Nanobody design against the Bacillota UPF0102 protein D5R97_07635

The starting design is a 114-residue nanobody that sits across a helix and the neighbouring strand and loops of UPF0102 protein D5R97_07635. Every structure and binding effect here is computed, not measured.

Target: MALLPFIGIHLTGMGGIQKQVIDRKQVGRVGEREARAYLVKEGYNICDENYTCNKGEIDFVAWDKECLVFIEVRALRSSLNFGKPFESVNWEKQKKLILLSQIYMHYKKISDCSVRFDVVSVLLDESLNLKEIELIKNAF

Starting nanobody: QVQLVETGGGLVQPGGSLRLSCTASGFTFSSYFMTWYRQAPGKQRELVAVIFPGNGRTNYTDSVRGRFTISRDNTKNMVYLQMNSLKPEDTAVYYCNVLIFSSWGQGTQVTVSS

Computed backbone of the complex, before any changes:
Amino acid sequence: MALLPFIGIHLTGMGGIQKQVIDRKQVGRVGEREARAYLVKEGYNICDENYTCNKGEIDFVAWDKECLVFIEVRALRSSLNFGKPFESVNWEKQKKLILLSQIYMHYKKISDCSVRFDVVSVLLDESLNLKEIELIKNAF
Amino acid sequence: QVQLVETGGGLVQPGGSLRLSCTASGFTFSSYFMTWYRQAPGKQRELVAVIFPGNGRTNYTDSVRGRFTISRDNTKNMVYLQMNSLKPEDTAVYYCNVLIFSSWGQGTQVTVSS
Repeated sequence: MALLPFIGIHLTGMGGIQKQVIDRKQVGRVGEREARAYLVKEGYNICDENYTCNKGEIDFVAWDKECLVFIEVRALRSSLNFGKPFESVNWEKQKKLILLSQIYMHYKKISDCSVRFDVVSVLLDESLNLKEIELIKNAF
Repeated sequence: QVQLVETGGGLVQPGGSLRLSCTASGFTFSSYFMTWYRQAPGKQRELVAVIFPGNGRTNYTDSVRGRFTISRDNTKNMVYLQMNSLKPEDTAVYYCNVLIFSSWGQGTQVTVSS
């Protein structure tokens, strides 16, 4: 019973309900929604979401007390036999988020604070319900 | 305008050490990430190390992790790169920089050769 989770056709029906096939964009959107709620619950003060510039996008920017935190959300839809896929952020992705954070701080005129990079790992079931969520502080 | 001056390069044998220095001016030094890049002959510049503002956290490309240490002195507007256990593949011109700015110094040559 292993359908690939990254092929998405959205099907809705009643009665003879079929497994809903959902695309990766919807997984990402749900993952960010769950991450937002979790960050607020953990006491983060979110000051920006989906910050976009010509170099890329930052999922969340938030204050954790006096520390400015740049947050990457990693969402995956689990099918039954998959483990947790998010363990580390490779160097290329680290470099990109580091660059984006400096762009953010420069244009928002934020200075003289500690900076941190966190990852929120979100595991969703086949129906996009939250299975697990983990906040990894100082992920890099 | 932003100015960056690198010093401390030289010729060293494999296994040796060097300490690079960079003097920075023209911006609020303590507010920015400082970086070291290197460029070997015929190759593109590559990011080697980053030091964050505030708490001084650091990050490194895999090939230098455990051998190189980036540090900064905000009172002197200086950033440093301590390079230990040098290898021939570390041979390059080394540059300090700020990620968002396009201003580059002359760099300092590091040559690791027997």

Numbering is sequential along each chain, not an antibody scheme. In CDR1, Phe33 lies between the target's helix (Ile98, Ser101, Gln102) and strand (Val115, Phe117). Tyr32 and the CDR3 residues Leu99 and Ile100 rest along that helix. CDR2 reaches from target Ile98 across to Ser114, Asn138 and Phe140, while framework Leu47 and Thr61 meet target Trp91. Each candidate is built on, and compared with, the best design so far, called the parent sequence.

1. The variant with glutamine in place of Arg57 and phenylalanine in place of Asn59 is predicted to bind about as strongly as the parent sequence. These CDR2 replacements give up hydrogen bonds to the target's Asn138, Gln94 and Phe140 backbone, while Phe59 gains packing against Ile98, Phe117 and Phe140. The new nonpolar contact may roughly offset the losses, and neither replacement is kept.

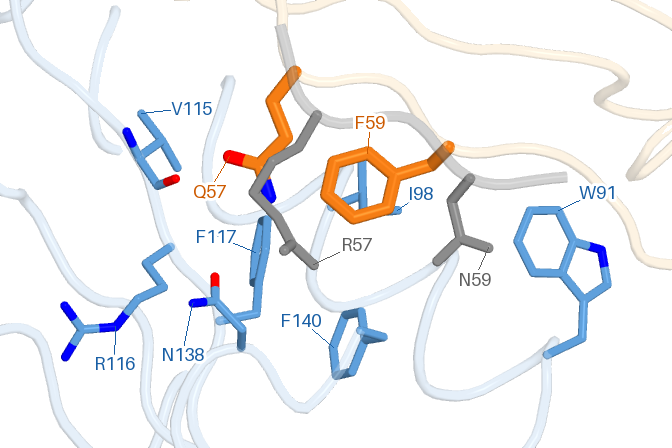
Phenylalanine in place of Asn59 and glutamine in place of Arg57, with old side chains gray, new ones orange, and target residues including Ile98, Asn138 and Phe140 blue. Each close-up shows one of several predicted models, with close polar atoms joined by dashes; the description keeps to bonds found in a majority of the models.

2. With phenylalanine in place of Leu99 and methionine in place of Ile100, the modelled interface is far less stable. Binder Leu99 normally touches target Ile98 and Leu99, and Ile100 covers target Gln102, Ile103 and His106. The candidate cannot be placed reliably. The helix may prefer compact, branched side chains from CDR3, though either replacement could be responsible.

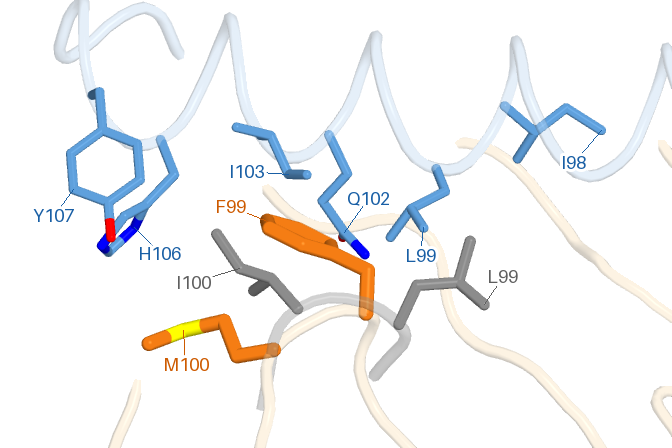
Phenylalanine in place of Leu99 and methionine in place of Ile100, overlaid on the parent pose by target Ile98, Leu99, Ile103 and His106.

3. For isoleucine in place of Ser31 and glycine in place of Leu99, the prediction is greatly impaired binding. No dependable pose emerges. Ser31 in CDR1 only grazes target Ser111 and Asp112, so the likelier cause is the glycine, which strips a hydrophobic side chain off the target helix and may loosen CDR3.

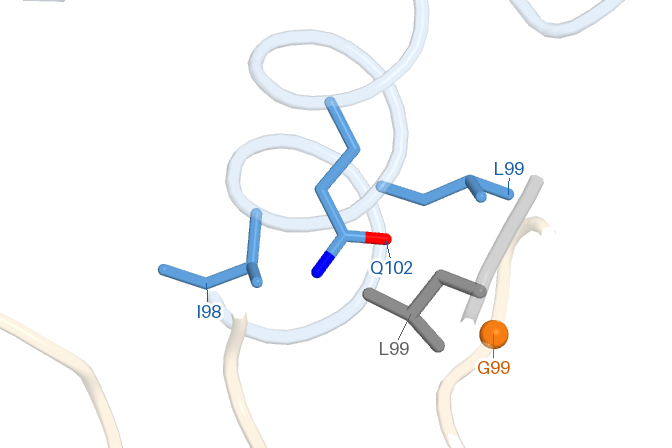
Glycine in place of binder Leu99, beside target Ile98, Leu99 and Gln102.

4. The candidate with glutamate in place of Tyr32 and tyrosine in place of Asn59 is expected to bind much less strongly. Tyr32 had leaned on target Gln102 and hydrogen-bonded to His106, and the new contacts are uncertain. Since position 59 accepts a ring in candidate 1, suspicion falls more on the loss of Tyr32.

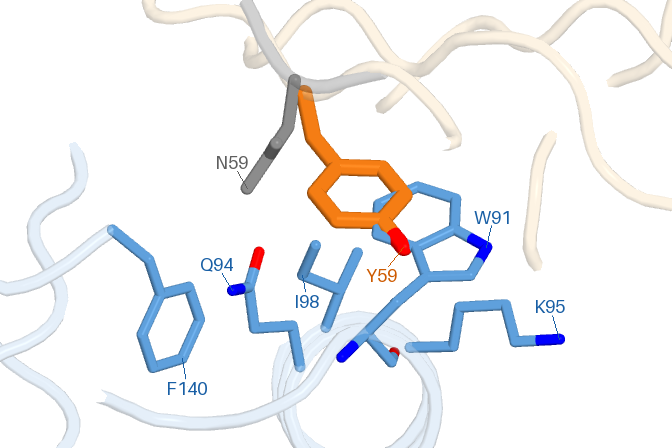
Tyrosine in place of Asn59, overlaid on the parent pose near target Trp91, Gln94 and Ile98.

5. After putting glycine in place of Phe33 and alanine in place of Ile100, the computed interface is much less stable. The pair removes the ring bridging the target's helix and strand and trims the side chain over its Ile103 and His106. Losing so much nonpolar surface could explain why no convincing pose remains.

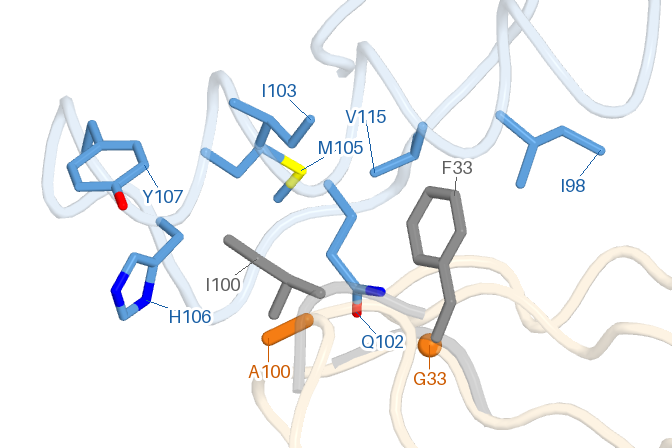
Glycine in place of Phe33 and alanine in place of Ile100, overlaid on the parent pose with target Ile98, Gln102, His106 and Val115.

6. Aspartate in place of Ser30 gives impaired binding in the model. The CDR1 serine sits just within reach of target Asp112, so the replacement would bring two negative charges together. Repulsion is a reasonable inference, although there is no reliable structure to show it.

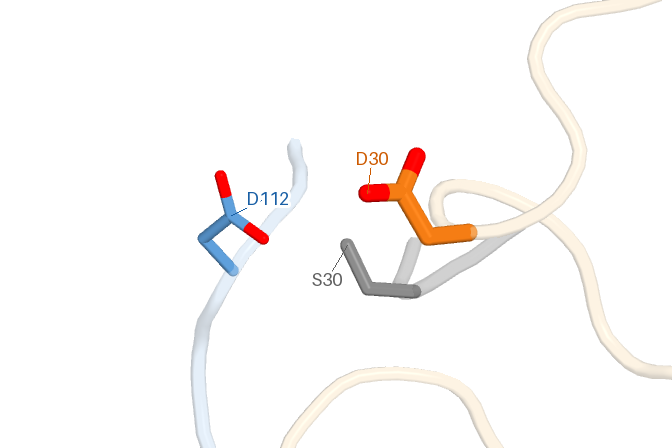
Aspartate in place of Ser30, next to target Asp112.

7. The variant with serine in place of Tyr32 is predicted to bind less strongly. Its placement is uncertain, but this single replacement does isolate the tyrosine's contribution. Serine keeps a hydroxyl, yet it is probably too short to reach target His106 and has no ring to lay against Gln102.

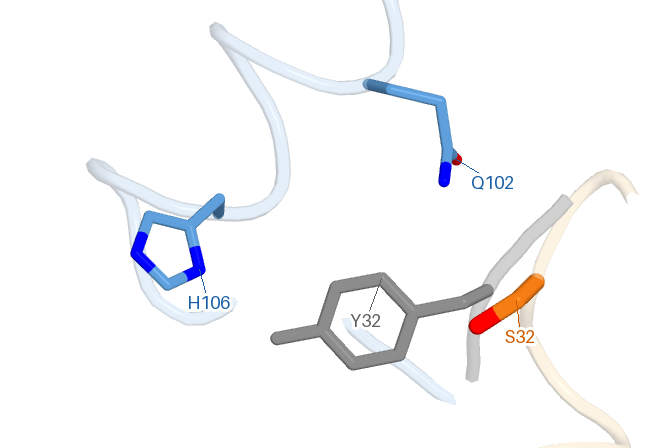
Serine in place of Tyr32, with target Gln102 and His106.

8. With tyrosine in place of Asn55 and glutamate in place of Leu99, the interface is expected to be far less stable. Asn55 in CDR2 had rested on target Ser114, and the candidate finds no clear pose. A carboxylate against target Ile98 and Leu99 would be costly to bury, though the bulky tyrosine may contribute too.

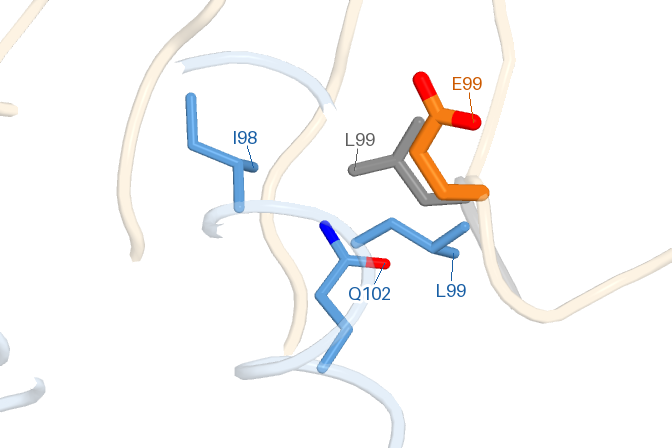
Glutamate in place of binder Leu99, facing target Ile98, Leu99 and Gln102.

9. For tyrosine in place of Phe33, the model predicts improved binding. The ring still meets target Ile98, Ser101, Gln102 and Val115, trades Phe117 for Met105, and adds a hydrogen bond to Ser101. Having a polar partner for the hydroxyl may explain the gain, even as Arg57 loses packing on target Asn138 and Asn59 on target Trp91. This candidate becomes the parent sequence.

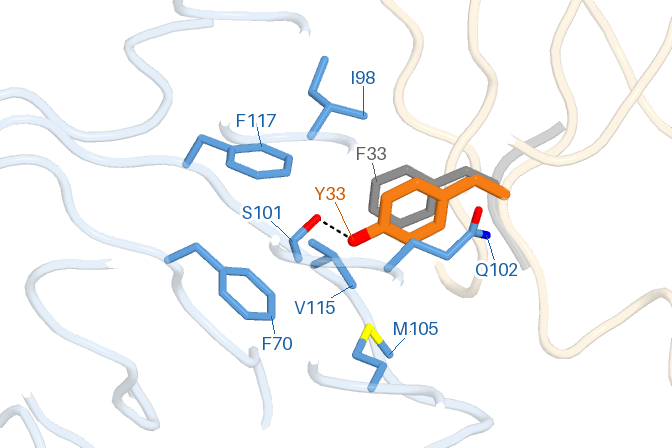
Tyrosine in place of Phe33, among target Ile98, Ser101, Met105, Val115 and Phe117.

10. The candidate with threonine in place of Pro53 and lysine in place of Arg57 is predicted to bind much more strongly. Proline had only brushed target Cys113 to Val115, whereas threonine hydrogen-bonds to the Cys113 backbone. Lysine keeps the bond to target Asn138 and adds one to the Phe140 backbone. Elsewhere, Ser30 now bonds to target Asp112 and Phe52 reaches target Val115, while Tyr33 loses its packing on target Ser101 and binder Leu99 a backbone bond to target Gln102. CDR2 seems better seated, though the credit cannot be divided. Both replacements carry forward.

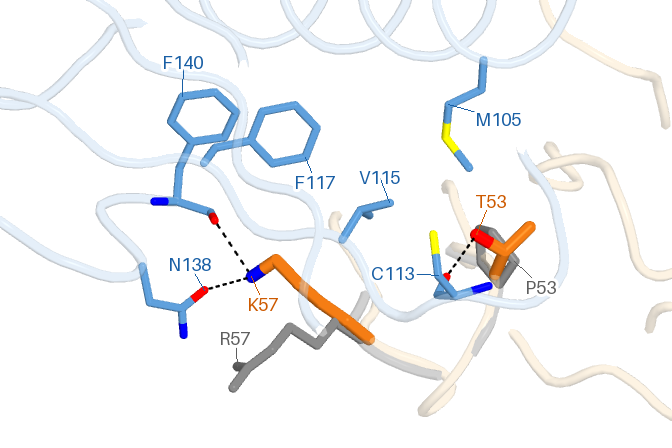
Threonine in place of Pro53 and lysine in place of Arg57, with target Cys113, Val115, Asn138 and Phe140.

11. With isoleucine in place of Tyr33 and arginine in place of Gly54, the modelled interface is far less stable. Isoleucine lacks both the flat ring and the hydroxyl that bonds to target Ser101, and arginine adds bulk where glycine skims target Cys113 and Ser114. Either could account for the lack of a trustworthy pose.

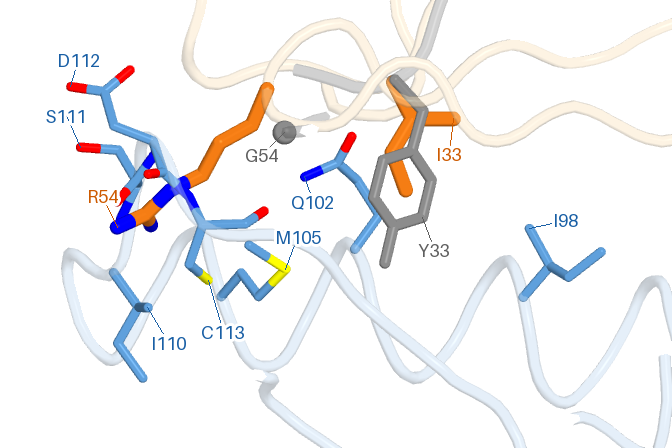
Isoleucine in place of Tyr33 and arginine in place of Gly54, overlaid on the parent pose near target Ile98, Met105, Asp112 and Cys113.

12. Aspartate in place of Asn55 leaves predicted binding essentially unaltered. The similarly sized residue keeps the packing and backbone hydrogen bond with target Ser114, suggesting that the amide itself matters little. Nearby, Lys57 swaps its bonds to target Asn138 and Phe140 for one to the Val115 backbone. The parent sequence retains Asn55.

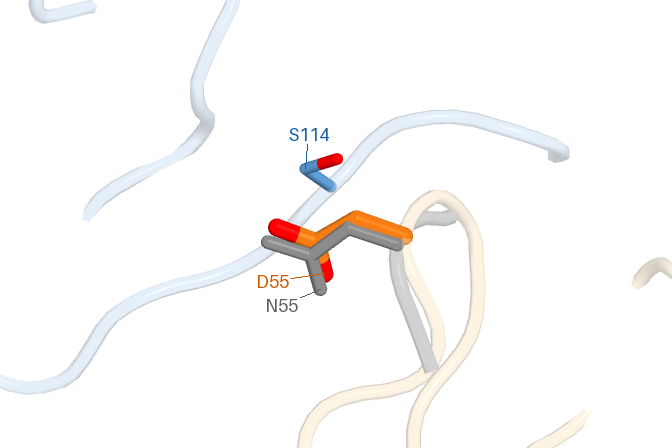
Aspartate in place of Asn55, beside target Ser114.

13. The variant with asparagine in place of Tyr33 and isoleucine in place of Thr53 is expected to bind far less strongly. Its contacts cannot be assigned with confidence. Asparagine is probably too small and polar to replace the ring against target Ile98, Met105 and Val115, while isoleucine keeps threonine's branching but has no hydroxyl to offer target Cys113.

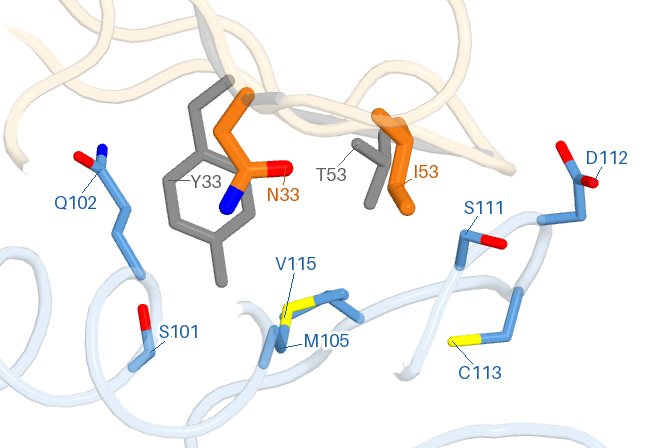
Asparagine in place of Tyr33 and isoleucine in place of Thr53, with target Ser101, Met105, Cys113 and Val115.

14. After putting leucine in place of Ser30 and aspartate in place of Thr53, the computed interface is much less stable. The original residues hydrogen-bond to target Asp112 and the Cys113 backbone, respectively. Neither new side chain is a donor, and aspartate brings negative charge near Asp112. Both effects are plausible, but no settled pose distinguishes them.

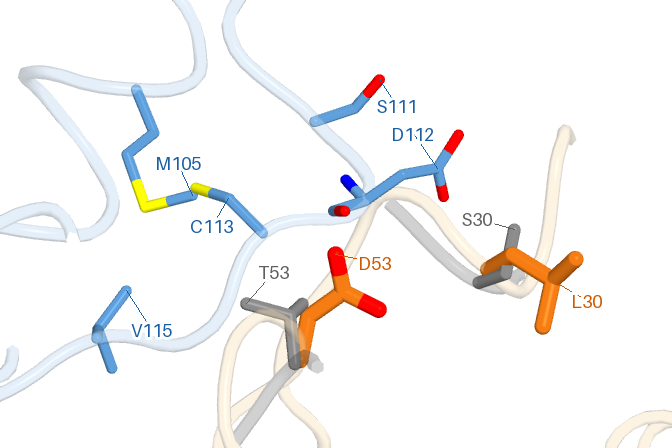
Leucine in place of Ser30 and aspartate in place of Thr53, overlaid on the parent pose by target Ser111, Asp112 and Cys113.

15. For isoleucine in place of Tyr32 and asparagine in place of Gly54, the prediction is severely impaired binding. The tyrosine had covered target Gln102 and His106 and hydrogen-bonded to the latter, a bond isoleucine cannot make. Asparagine may also crowd target Cys113 and Ser114, although the candidate's geometry is unresolved.

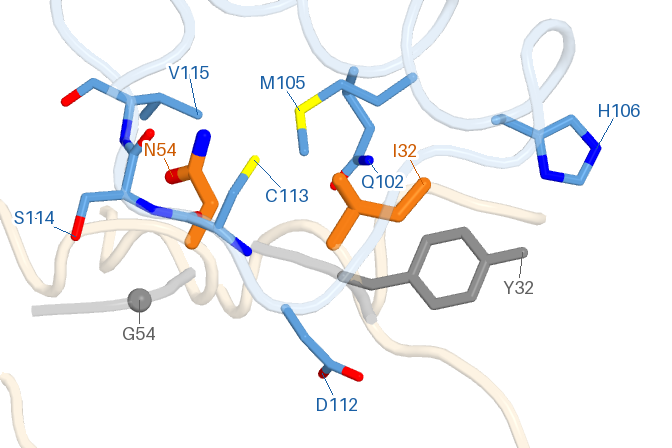
Isoleucine in place of Tyr32 and asparagine in place of Gly54, overlaid on the parent pose with target Gln102, His106, Cys113 and Ser114.

16. The candidate with leucine in place of Gly54 is predicted to bind much less strongly. Glycine's faint contact with target Cys113 and Ser114 does not by itself explain why this single replacement leaves no reliable pose. There may be no room for a large side chain, or the CDR2 turn may need backbone angles that favor glycine.

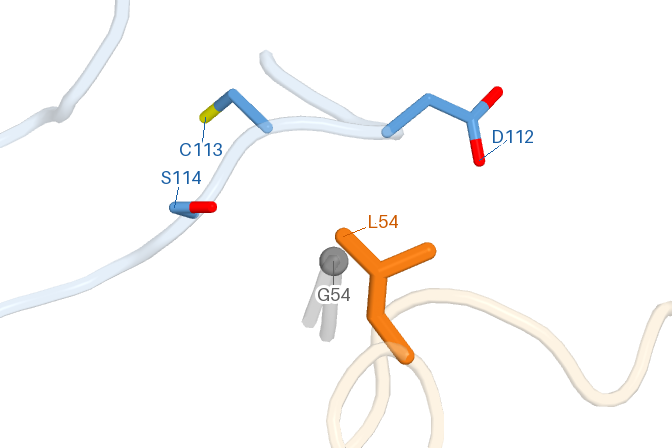
Leucine in place of Gly54, next to target Asp112, Cys113 and Ser114.

17. With phenylalanine in place of Tyr33 and isoleucine in place of Leu99, the modelled interface is more stable. Phe33 packs against target Ser101 instead of hydrogen-bonding to it, and holds on to Ile98, Gln102, Met105 and Val115. Binder Ile99 keeps contact with target Leu99 and exchanges Ile98 for Gln102, while Gly54 gains a backbone-to-backbone bond with target Cys113. The hydroxyl at 33 thus appears dispensable in this setting, though the pair does not show that removing it helps. Both replacements are kept.

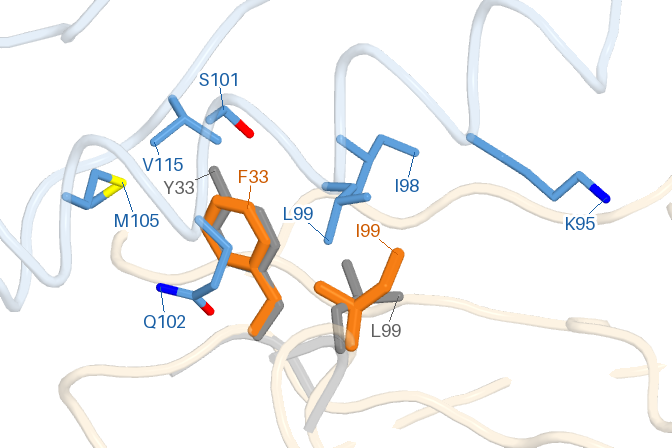
Phenylalanine in place of Tyr33 and isoleucine in place of binder Leu99, among target Ile98, Leu99, Ser101, Gln102 and Met105.

Candidate 17 is the best design overall, with a confidently modelled interface and far better predicted binding than the start. Its net changes are threonine in place of Pro53, lysine in place of Arg57 and isoleucine in place of Leu99.

Final nanobody: QVQLVETGGGLVQPGGSLRLSCTASGFTFSSYFMTWYRQAPGKQRELVAVIFTGNGKTNYTDSVRGRFTISRDNTKNMVYLQMNSLKPEDTAVYYCNVIIFSSWGQGTQVTVSS

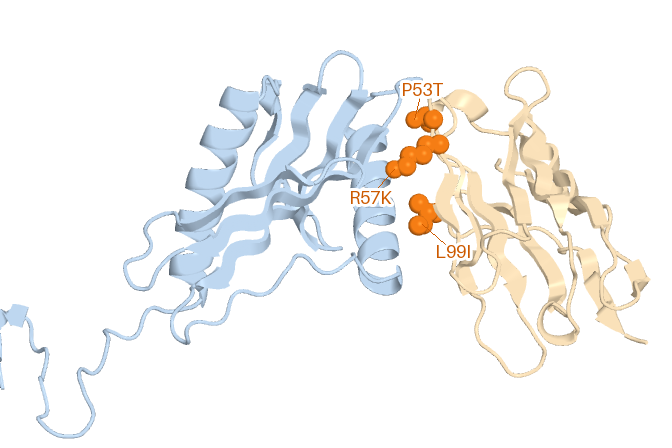
The whole final complex, with the target pale blue, the binder pale orange and the side chains that differ from the start as orange spheres.

Against this target, the predictions favor a nonpolar core edged with hydrogen bonds. The binder does best with phenylalanine or tyrosine at 33 between helix and strand, tyrosine at 32 against target His106, and branched aliphatic residues at 99 and 100 along the helix. Binder Leu47, Val50, Phe52 and Thr61 extend the contact over target Trp91, Ile98 and Phe117, although no candidate varies them.

Along the target's Asp112 to Ser114 loop, the models favor small binder residues: serine at 30 and threonine at 53 for hydrogen bonding, and glycine at 54 for a close backbone approach. Lysine at 57, introduced together with Thr53, reaches the target's Phe140 backbone, and positions 55 and 59 show some latitude.

The clearest things to avoid, by prediction, are aspartate at 30, shrinking Tyr32 to serine, and bulk at 54. Paired replacements also argue, less directly, against a nonaromatic residue at 33, isoleucine or aspartate at 53, and glycine, glutamate or phenylalanine at 99.